Reshaping a minibinder for an Arthrobacter transcriptional regulator

The target is a putative HTH-type transcriptional regulator from Arthrobacter sp. JZ12, possibly just one domain of it: MLRDAAGWPDTVLRLQLEDEEHTSDLLRRGDVVGAVTAAPRVVTGCRTEKLGAIRYQPVAAPALLDRHTRLRGGKRIVEWGRMPVLRYGPKDDLQNKFLRARGVEQLPLAHQIPSSEAYLEAARAGLGWGLVPEVQMGAAPADGSLEIIVPHGHRDVPLYWQVWKLGSSRIERLSAAVHRAAAPLGGA

The starting design is a 65-residue minibinder: SKSKIVEVPVDEDSPDFEETMRKAFRAFLKVLEENGGKNVSLAIALGDAGSVSREDFERFIDSLR

In silico complex, binder last:
């Protein structure tokens, strides 16, 4: 069917980046019709639909990994407390959570790289290990520039579409478009 | 809060509503990923046509780089 005159005449999308804590207020006030969020809160009158997840893989350049791996009982053990780590920025604690889950209380040397492109290149250059979304790695594991450090050691950040439960064809078309835009995410 | 409101026209002259949504979602994901998968949400409203141009949308996308 055409995107005909009955579909979207004189309609605009208003896009707003918002702190997670303020998103539910925007929904309650009716200032927005829906939100994509990793931390949905219950809002009466809204439904919540899972979109998938950002899957972060722990990766390192092979040379860096070799320098920070020890043999113990015939198994290779990563010395997480010593291998330099990459962080995205001051509000990023993704790597800290990963390390704490592995018993590392004191962070190793940490480099802060706020650009996802520079972060990936720093990982390839062996500056430190990092958590990189699978969708951004391209051919990196296959071309040998990065190695996944821990099989099954990924961290998933689920994403949700939270939207008003209105019997509106525009909202249903928007919701379908959101789901299609999210299709490259795994883990749905 | 550091939110920014951007209106994106969705009409017959827009080549593809889904392409616009795809671009916006990818731009949001970049910001979210650079916050370690937290602290930011993409809030969406549908409204009547405003003064927002395609140029404003492209500027918003570029500002997320």
């Amino acid at each position: 069917m055409l995107r005909d005159a009955a579909g979207w005449p004189d309609t605009v999308l208003r896009l707003q980046l918002e702190d997670e804590e303020h998103t539910s207020d925007l929904l309650r006030r009716g200032d927005v019709v829906g939100a994509v969020t990793a931390a949905p809160r219950v809002v009466t009158g809204c439904r919540t639909e899972k979109l998938g997840a950002i899957r972060y893989q722990p990766v390192a350049a092979p040379a860096l990994l070799d320098r920070h791996t020890r043999l113990r009982g015939g198994k290779r053990i990563v010395e997480w407390g010593r291998m330099p780590v990459l962080r995205y920025g001051p509000k990023d604690d993704l790597q800290n959570k990963f390390l704490r889950a592995r018993g590392v209380e004191q962070l190793p040397l940490a480099h802060q790289i706020p650009s996802s492109e520079a972060y990936l290149e720093a990982a390839r250059a062996g500056l430190g290990w990092g958590l990189v979304p699978e969708v951004q790695m391209g051919a990196a594991p296959a071309d040998g520039s990065l190695e996944i450090i821990v099989p099954h050691g990924h961290r998933d950040v689920p994403l949700y579409w939270q939207v008003w439960k209105l019997g509106s064809s525009r909202i249903e078309r928007l919701s379908a478009a959101v789901h299609r835009a999210a299709a490259p995410l795994g883990g749905a | 809060s550091k939110s920014k409101i951007v209106e994106v026209p969705v009409d017959e002259d827009s080549p593809d509503f889904e392409e616009t949504m795809r671009k916006a979602f990818r731009a949001f994901l970049k910001v979210l990923e650079e916050n370690g998968g937290k602290n930011v949400s993409l809030a969406i409203a549908l409204g009547d046509a405003g003064s927002v141009s395609r140029e404003d949308f492209e500027r918003f996308i570029d500002s997320l780089r």

The site combines the target's strands around T11 to E18 and V33 to T37 with a helical surface running from R170 to L185. The binder's two strands pair with the target's strands, while its first helix lies across hydrophobic residues and reaches polar ones such as S116 and Q136.

All structures here are models, and every effect on binding is a computed judgment of the interface, not a measurement. Each mutant is compared with the reference, the best design so far. Replacements are always in the binder, and the residues named as their contacts belong to the target.

Mutant 1. L32W+G36Y changes a first-helix leucine resting on the target's I54 and L159, and a loop glycine that grazes Y56, D92 and L94. If the pair is introduced, the predicted verdict for binding is impairment. The tryptophan adds A38 and V157 and the tyrosine reaches Y88, but binder E34 loses a hydrogen bond to target S116. The added bulk may push the helix out of position.

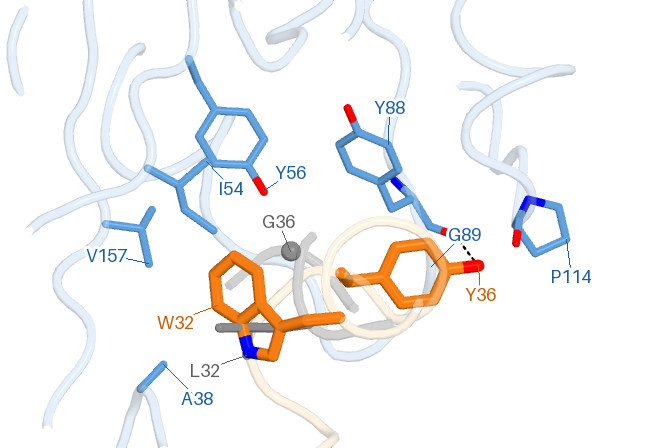
G36Y and L32W near the target's I54, Y56, Y88 and V157, with old side chains gray, new ones orange and target residues blue. In every panel, a dashed line is a polar contact in that particular model; a bond that most other predictions lack is treated as absent in the text.

Mutant 2. In S3N+K4L+F25G, S3 hydrogen-bonds to the target's E18, K4 skims L15 to L17, and the first helix's F25 sits among V36, L51, A181, A182 and L185. This binder is predicted to fall far short of the reference. Glycine abandons the whole hydrophobic patch, and N3 loses the hydrogen bond. Removing the ring is the likeliest cause, since it leaves a cavity and glycine also destabilizes helices.

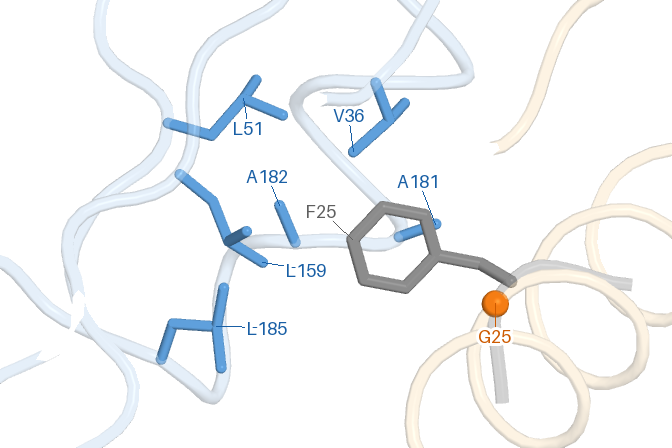
F25G beside the target's V36, L51, A181, A182 and L185.

Mutant 3. L29M+L42F+F60Y alters first-helix L29, against the target's L185, and two residues touching L15: second-strand L42, which also meets V36, and second-helix F60. The combination appears inconsequential for predicted binding. M29 shifts to I54 and L159, F42 keeps the leucine's contacts, and Y60 drifts off the target. These hydrophobic positions seem to allow some reshaping.

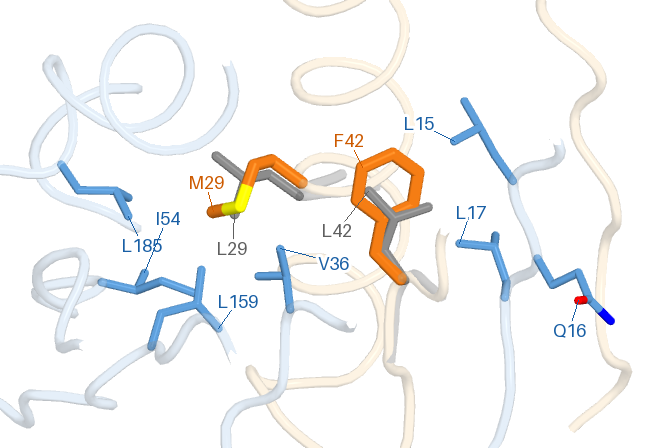
L42F and L29M with the target's L15, V36, I54, L159 and L185.

Mutant 4. V8I+L29R changes a first-strand valine whose backbone pairs with the target's L13, and the leucine against L185. With both in place, the computed verdict is no change. I8 loses the pairing, R29 still leans on L185, and binder G37 gains a backbone hydrogen bond to target Y56. Arginine's long aliphatic stem can probably stand in for leucine here.

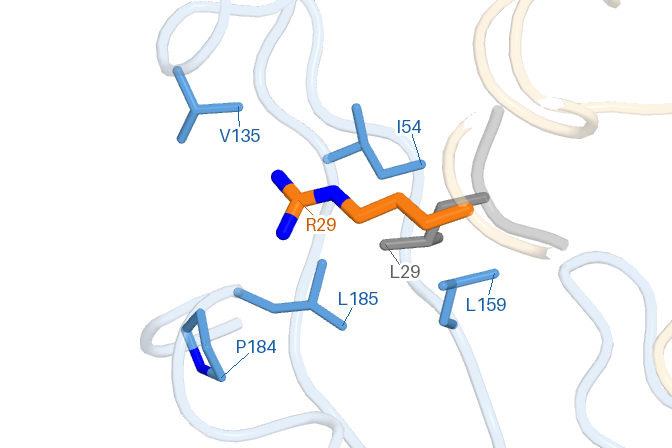
L29R near the target's I54, L159 and L185.

Mutant 5. K4L+F17D+V40R replaces the lightly engaged K4, first-helix F17, which lies on the target's L13, L174 and A177, and second-strand V40, next to L17. The binder bearing them underperforms the reference in the model. R40 keeps L17 and adds a salt bridge to D19, but D17 holds on to nothing. Putting a short, charged side chain over a nonpolar patch probably costs more than the bridge returns.

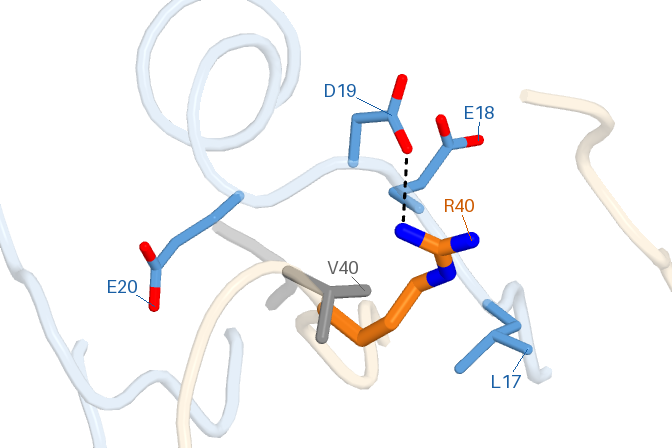
V40R alongside the target's L17, E18, D19 and E20.

Mutant 6. I5Y+E12N+A43V involves first-strand I5, against the target's Q16, loop residue E12, which grazes R3, and second-strand A43, which pairs with Q16 and touches V32. The set appears neutral for predicted binding. Y5 stays on Q16, N12 brushes W8, and V43 extends its side-chain contacts to Q16, E18 and L26. There is apparently room for valine, though the extra contact brings no net gain.

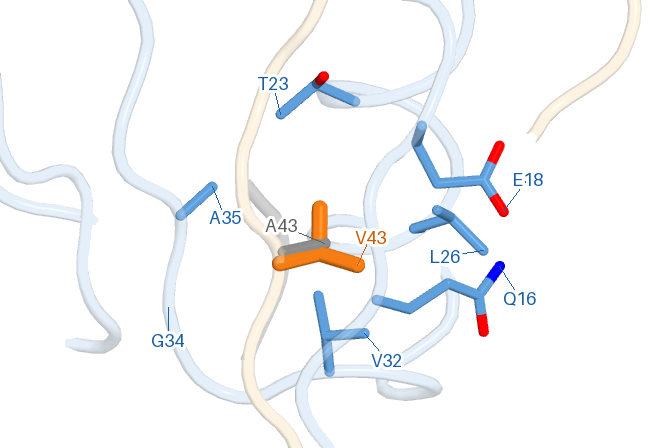
A43V among the target's Q16, E18, L26 and V32.

Mutant 7. V6E+E12K+L42N changes first-strand V6, paired with the target's L15, the peripheral E12, and L42, nestled against L15 and V36. If these go in, binding is expected to suffer. The backbone pairing at 6 and 42 survives, but N42 loses its hydrophobic contacts, and K12 sits near the like-charged R173. Polar groups around the target's L15 are a plausible cause, though no replacement is isolated.

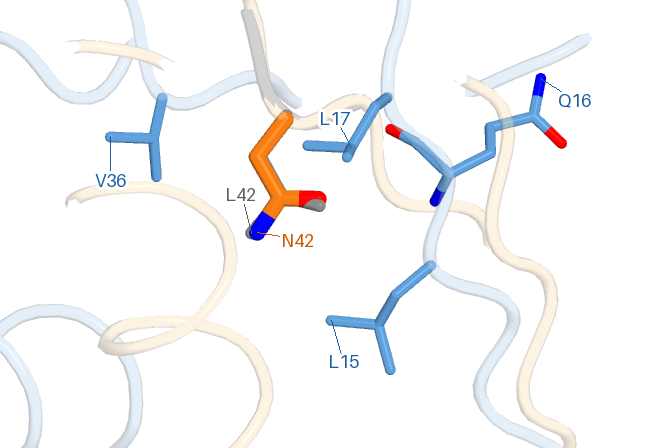
L42N facing the target's L15, L17 and V36.

Mutant 8. E7D+D11N shortens the first-strand glutamate that forms a salt bridge with the target's R14, and neutralizes a loop aspartate that brushes W8. This binder is predicted to outperform the reference. D7 keeps the bridge and adds V12, while N11 touches P9 and hydrogen-bonds to the backbone of D10. New backbone bonds also form from binder K4 to target L17, and from binder V10 and E12 to target D10. Removing a negative charge near D10 may help the strand pair along more of its length. Both replacements enter the reference.

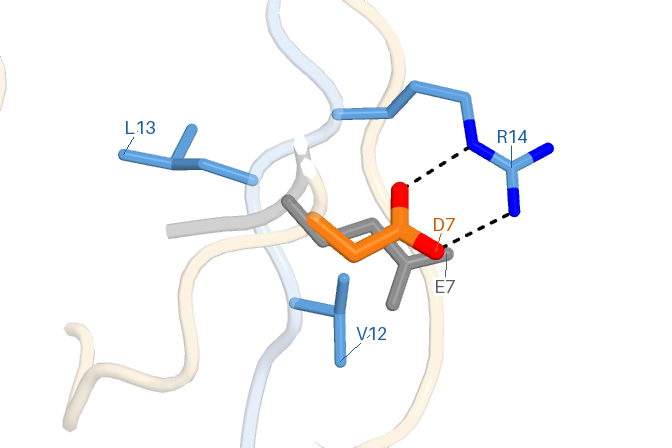
E7D next to the target's V12, L13 and R14.

Mutant 9. K2I+F17Y+N39G changes the unengaged K2, F17, now against the target's L13, R173 and L174, and loop residue N39, whose backbone bonds to E20. The trio appears beneficial to predicted binding. I2 grazes L17, Y17 lies on L13, R173 and A177, and G39 keeps the backbone bonds. Tyrosine may suit the boundary between a nonpolar patch and an arginine, and glycine may ease the turn, but their shares cannot be separated. All three are carried forward.

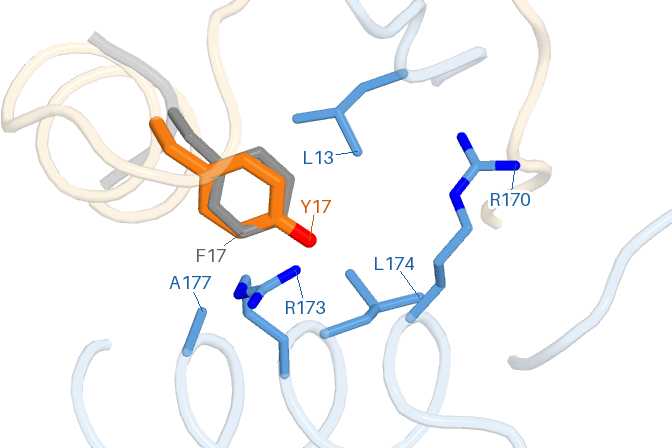
F17Y with the target's L13, R173, L174 and A177.

Mutant 10. D13E+A49F+L64F replaces D13, a loop residue away from the target, A49, in a loop against the target's P9 and D10, and second-helix L64, which touches L17. The modelled verdict is impairment. E13 remains unengaged, F49 keeps only D10, and F64 leaves L17. Binder N11 also loses its packing against P9 and D10, so the larger rings may disturb both ends of the paired strands.

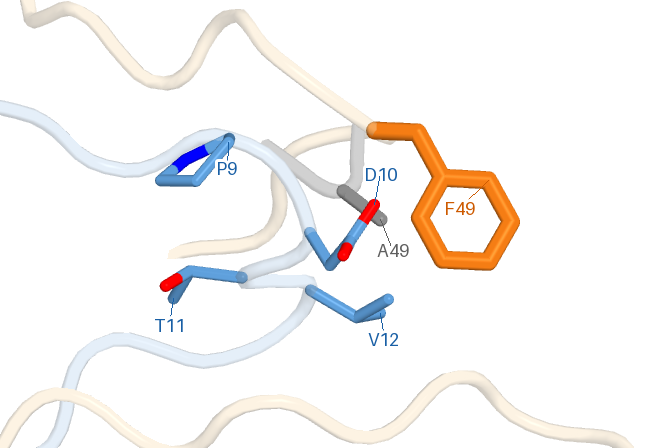
A49F by the target's P9, D10, T11 and V12.

Mutant 11. In I5T+E33N, I5 rests on the target's R14 and Q16, while first-helix E33 touches I54 and P133 and hydrogen-bonds to Y56 and Q136. The binder bearing both is predicted to perform like the reference. T5 keeps the same neighbors. N33 gives up I54 and Q136 but bonds to Y56 and S116 and meets Y88, which looks like an even trade.

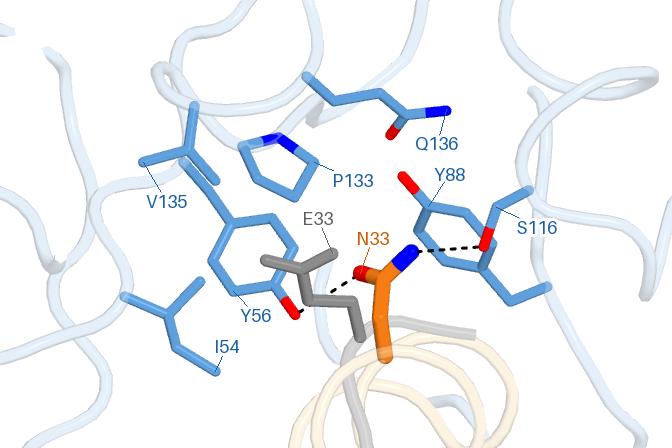
E33N amid the target's I54, Y56, Y88, S116 and Q136.

Mutant 12. Y17F+E33N+G47L removes the hydroxyl from the ring on the target's L13, R173 and A177, repeats the replacement near Q136, and changes second-strand G47, whose backbone bonds to V12 and R170. Together they appear to leave predicted binding unchanged. F17 swaps R173 for L174, and N33 settles as before. L47 loses the R170 bond but touches V12 and R14, which may compensate.

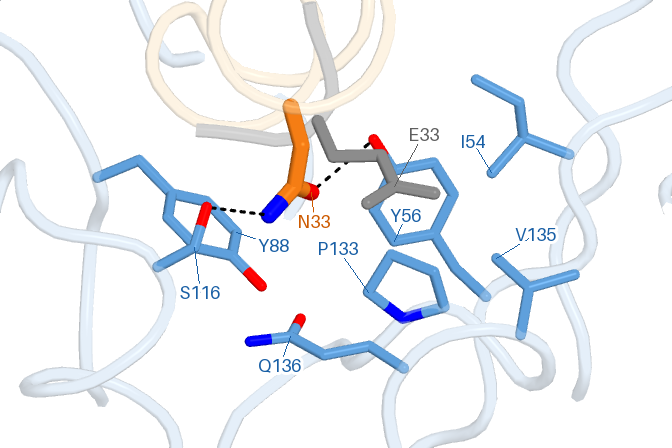
E33N with the target's Y56, Y88, S116 and P133.

Mutant 13. T20V+M21V+E33N stays within the first helix, where T20 touches the target's L13, M21 spans L13, A177 and V178, and E33 bonds to Y56 and Q136. The computed verdict is again no change. V20 keeps L13, the shorter V21 retains only A177 and V178, and N33 bonds to Y56. A more hydrophobic residue at 20 may cover for the reach lost at 21.

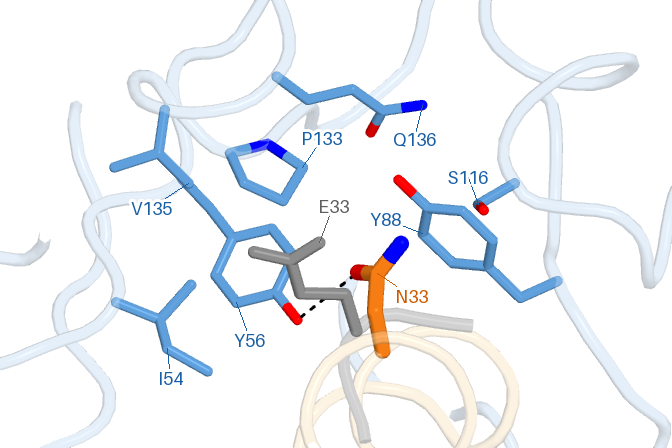
E33N near the target's Y56, Y88, P133 and Q136.

Mutant 14. V6I+Y17F enlarges the valine that pairs with and leans on the target's L15, and alters the tyrosine on L13, R173 and A177. This binder is predicted to trail the reference. I6 keeps only the backbone pairing, F17 trades R173 for W8, and binder V10 loses its backbone bond to target D10. Since Y17F was tolerated in mutant 12, suspicion falls on a poor fit of isoleucine, although other replacements could have masked a cost there.

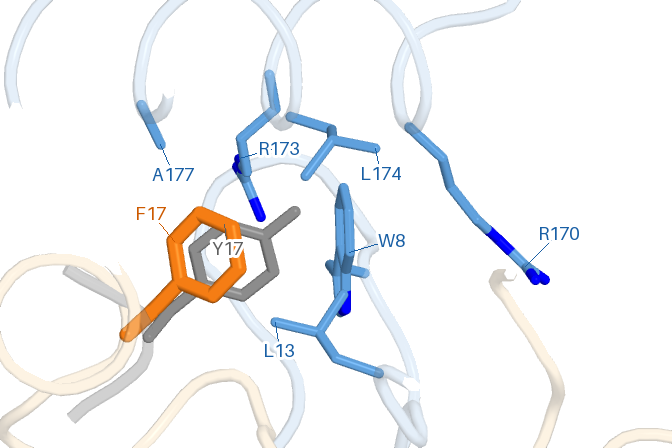
Y17F beside the target's W8, L13, R173 and A177.

Mutant 15. N11F+E34Q+L42I changes N11, bonded to the backbone of the target's D10, first-helix E34, which touches S115 and hydrogen-bonds to both the side chain and backbone of S116, and L42, now against L17. The combination appears strongly detrimental to predicted binding. F11 retains only P9, Q34 keeps only the bond to the S116 backbone, and I42 moves to L15 and V36. Weakening polar anchors at opposite ends of the interface probably explains the drop, with glutamine a poorer hydrogen-bond acceptor than glutamate.

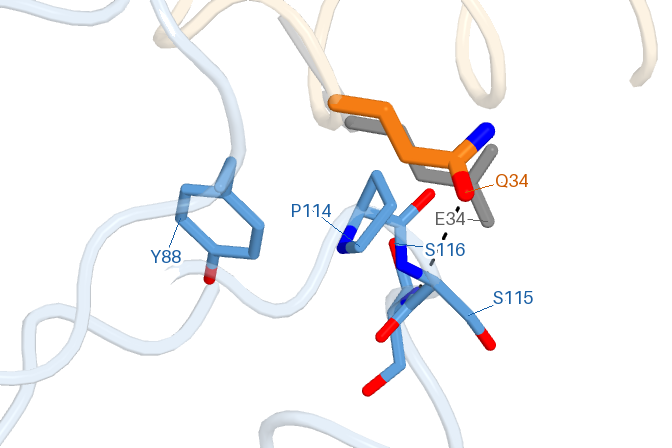
E34Q near the target's P114, S115 and S116.

Mutant 16. E18Q+A49F+I61L replaces first-helix E18, in a salt bridge with the target's R180, A49, against P9 and D10, and second-helix I61, which is off the interface. If these are introduced, no change in binding is expected. Q18 hydrogen-bonds to R180 and the backbone of A177, apparently making up for the bridge. F49 finds P9 and V12, and L61 stays out of contact.

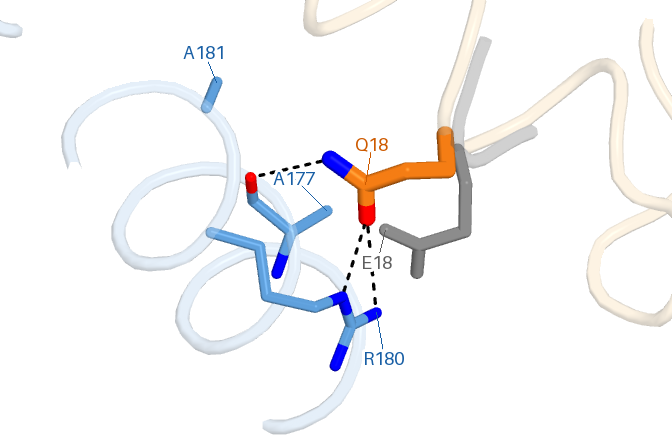
E18Q with the target's A177, R180 and A181.

Mutant 17. N11T+N35K+A45D alters the asparagine bonded to the target's D10, first-helix N35, which skims Y88 and D92, and second-strand A45, paired with R14. The binder bearing them matches the reference in the model. T11 bonds to the backbone of W8 instead, K35 stays peripheral, and D45 keeps its pairing and adds V32. Unlike phenylalanine, threonine can still hydrogen-bond at position 11, which may be why it is tolerated.

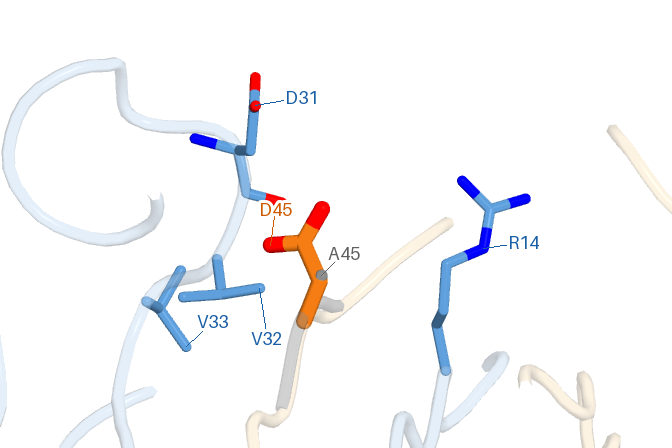
A45D near the target's R14, D31, V32 and V33.

Mutant 18. D48P+A49F changes the loop after the second strand, where D48 grazes the target's D10, V12 and R170, and A49 touches P9 and D10. The pair appears detrimental to predicted binding. F49 keeps both contacts, but P48 only brushes V12, and binder G47 loses its bond to target R170. Because A49F was tolerated in mutant 16 and that bond was dispensable in mutant 12, the cause is uncertain, though proline may constrain the loop awkwardly.

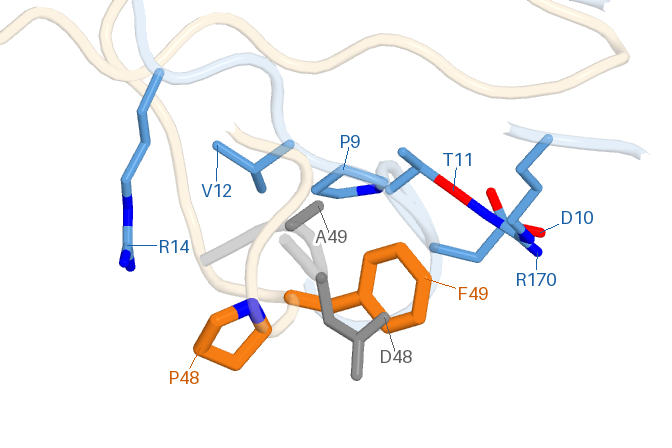
A49F and D48P by the target's P9, D10, V12 and R170.

The best design is mutant 9, which carries K2I+E7D+D11N+F17Y+N39G. It has a confidently modelled interface and is predicted to bind far better than the start: SISKIVDVPVNEDSPDYEETMRKAFRAFLKVLEENGGKGVSLAIALGDAGSVSREDFERFIDSLR

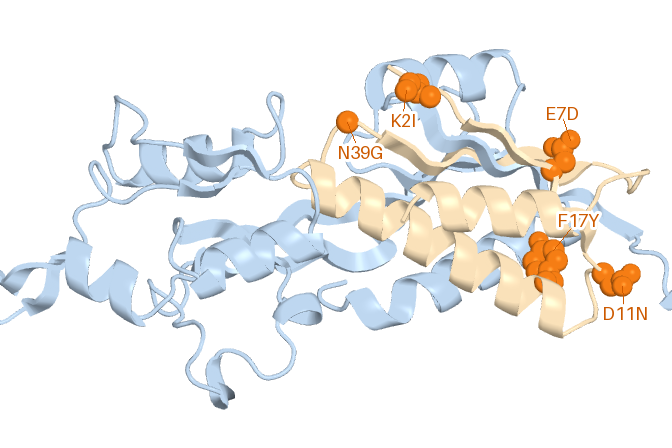
The whole final complex, with the target pale blue, the binder pale orange and side chains that differ from the start as orange spheres.

What does this target want? With replacements made in groups, most lessons are inferences, but the predictions favor extended backbone pairing, with the binder's first strand following target D10 to L17 and its second joining both V12 to E18 and V33 to V36. Along those strands, they favor valine at binder position 6, aspartate at 7 opposite target R14, and a hydrophobic residue at 42. Just beyond the first strand, position 11 suits a small, neutral hydrogen-bonding side chain.

On the binder's first helix, the predictions favor an aromatic ring at 17 over target L13, phenylalanine at 25 against target V36 and A181 to L185, leucine at 32, and glutamate at 34 for target S116. Binder positions 5, 18, 29, 33 and 43 look more forgiving. The changes to avoid are stripping the rings from 17 or 25, making 42 polar, adding bulk at 32 and 36 together, giving up hydrogen bonds at 11 and 34, and probably putting proline at 48.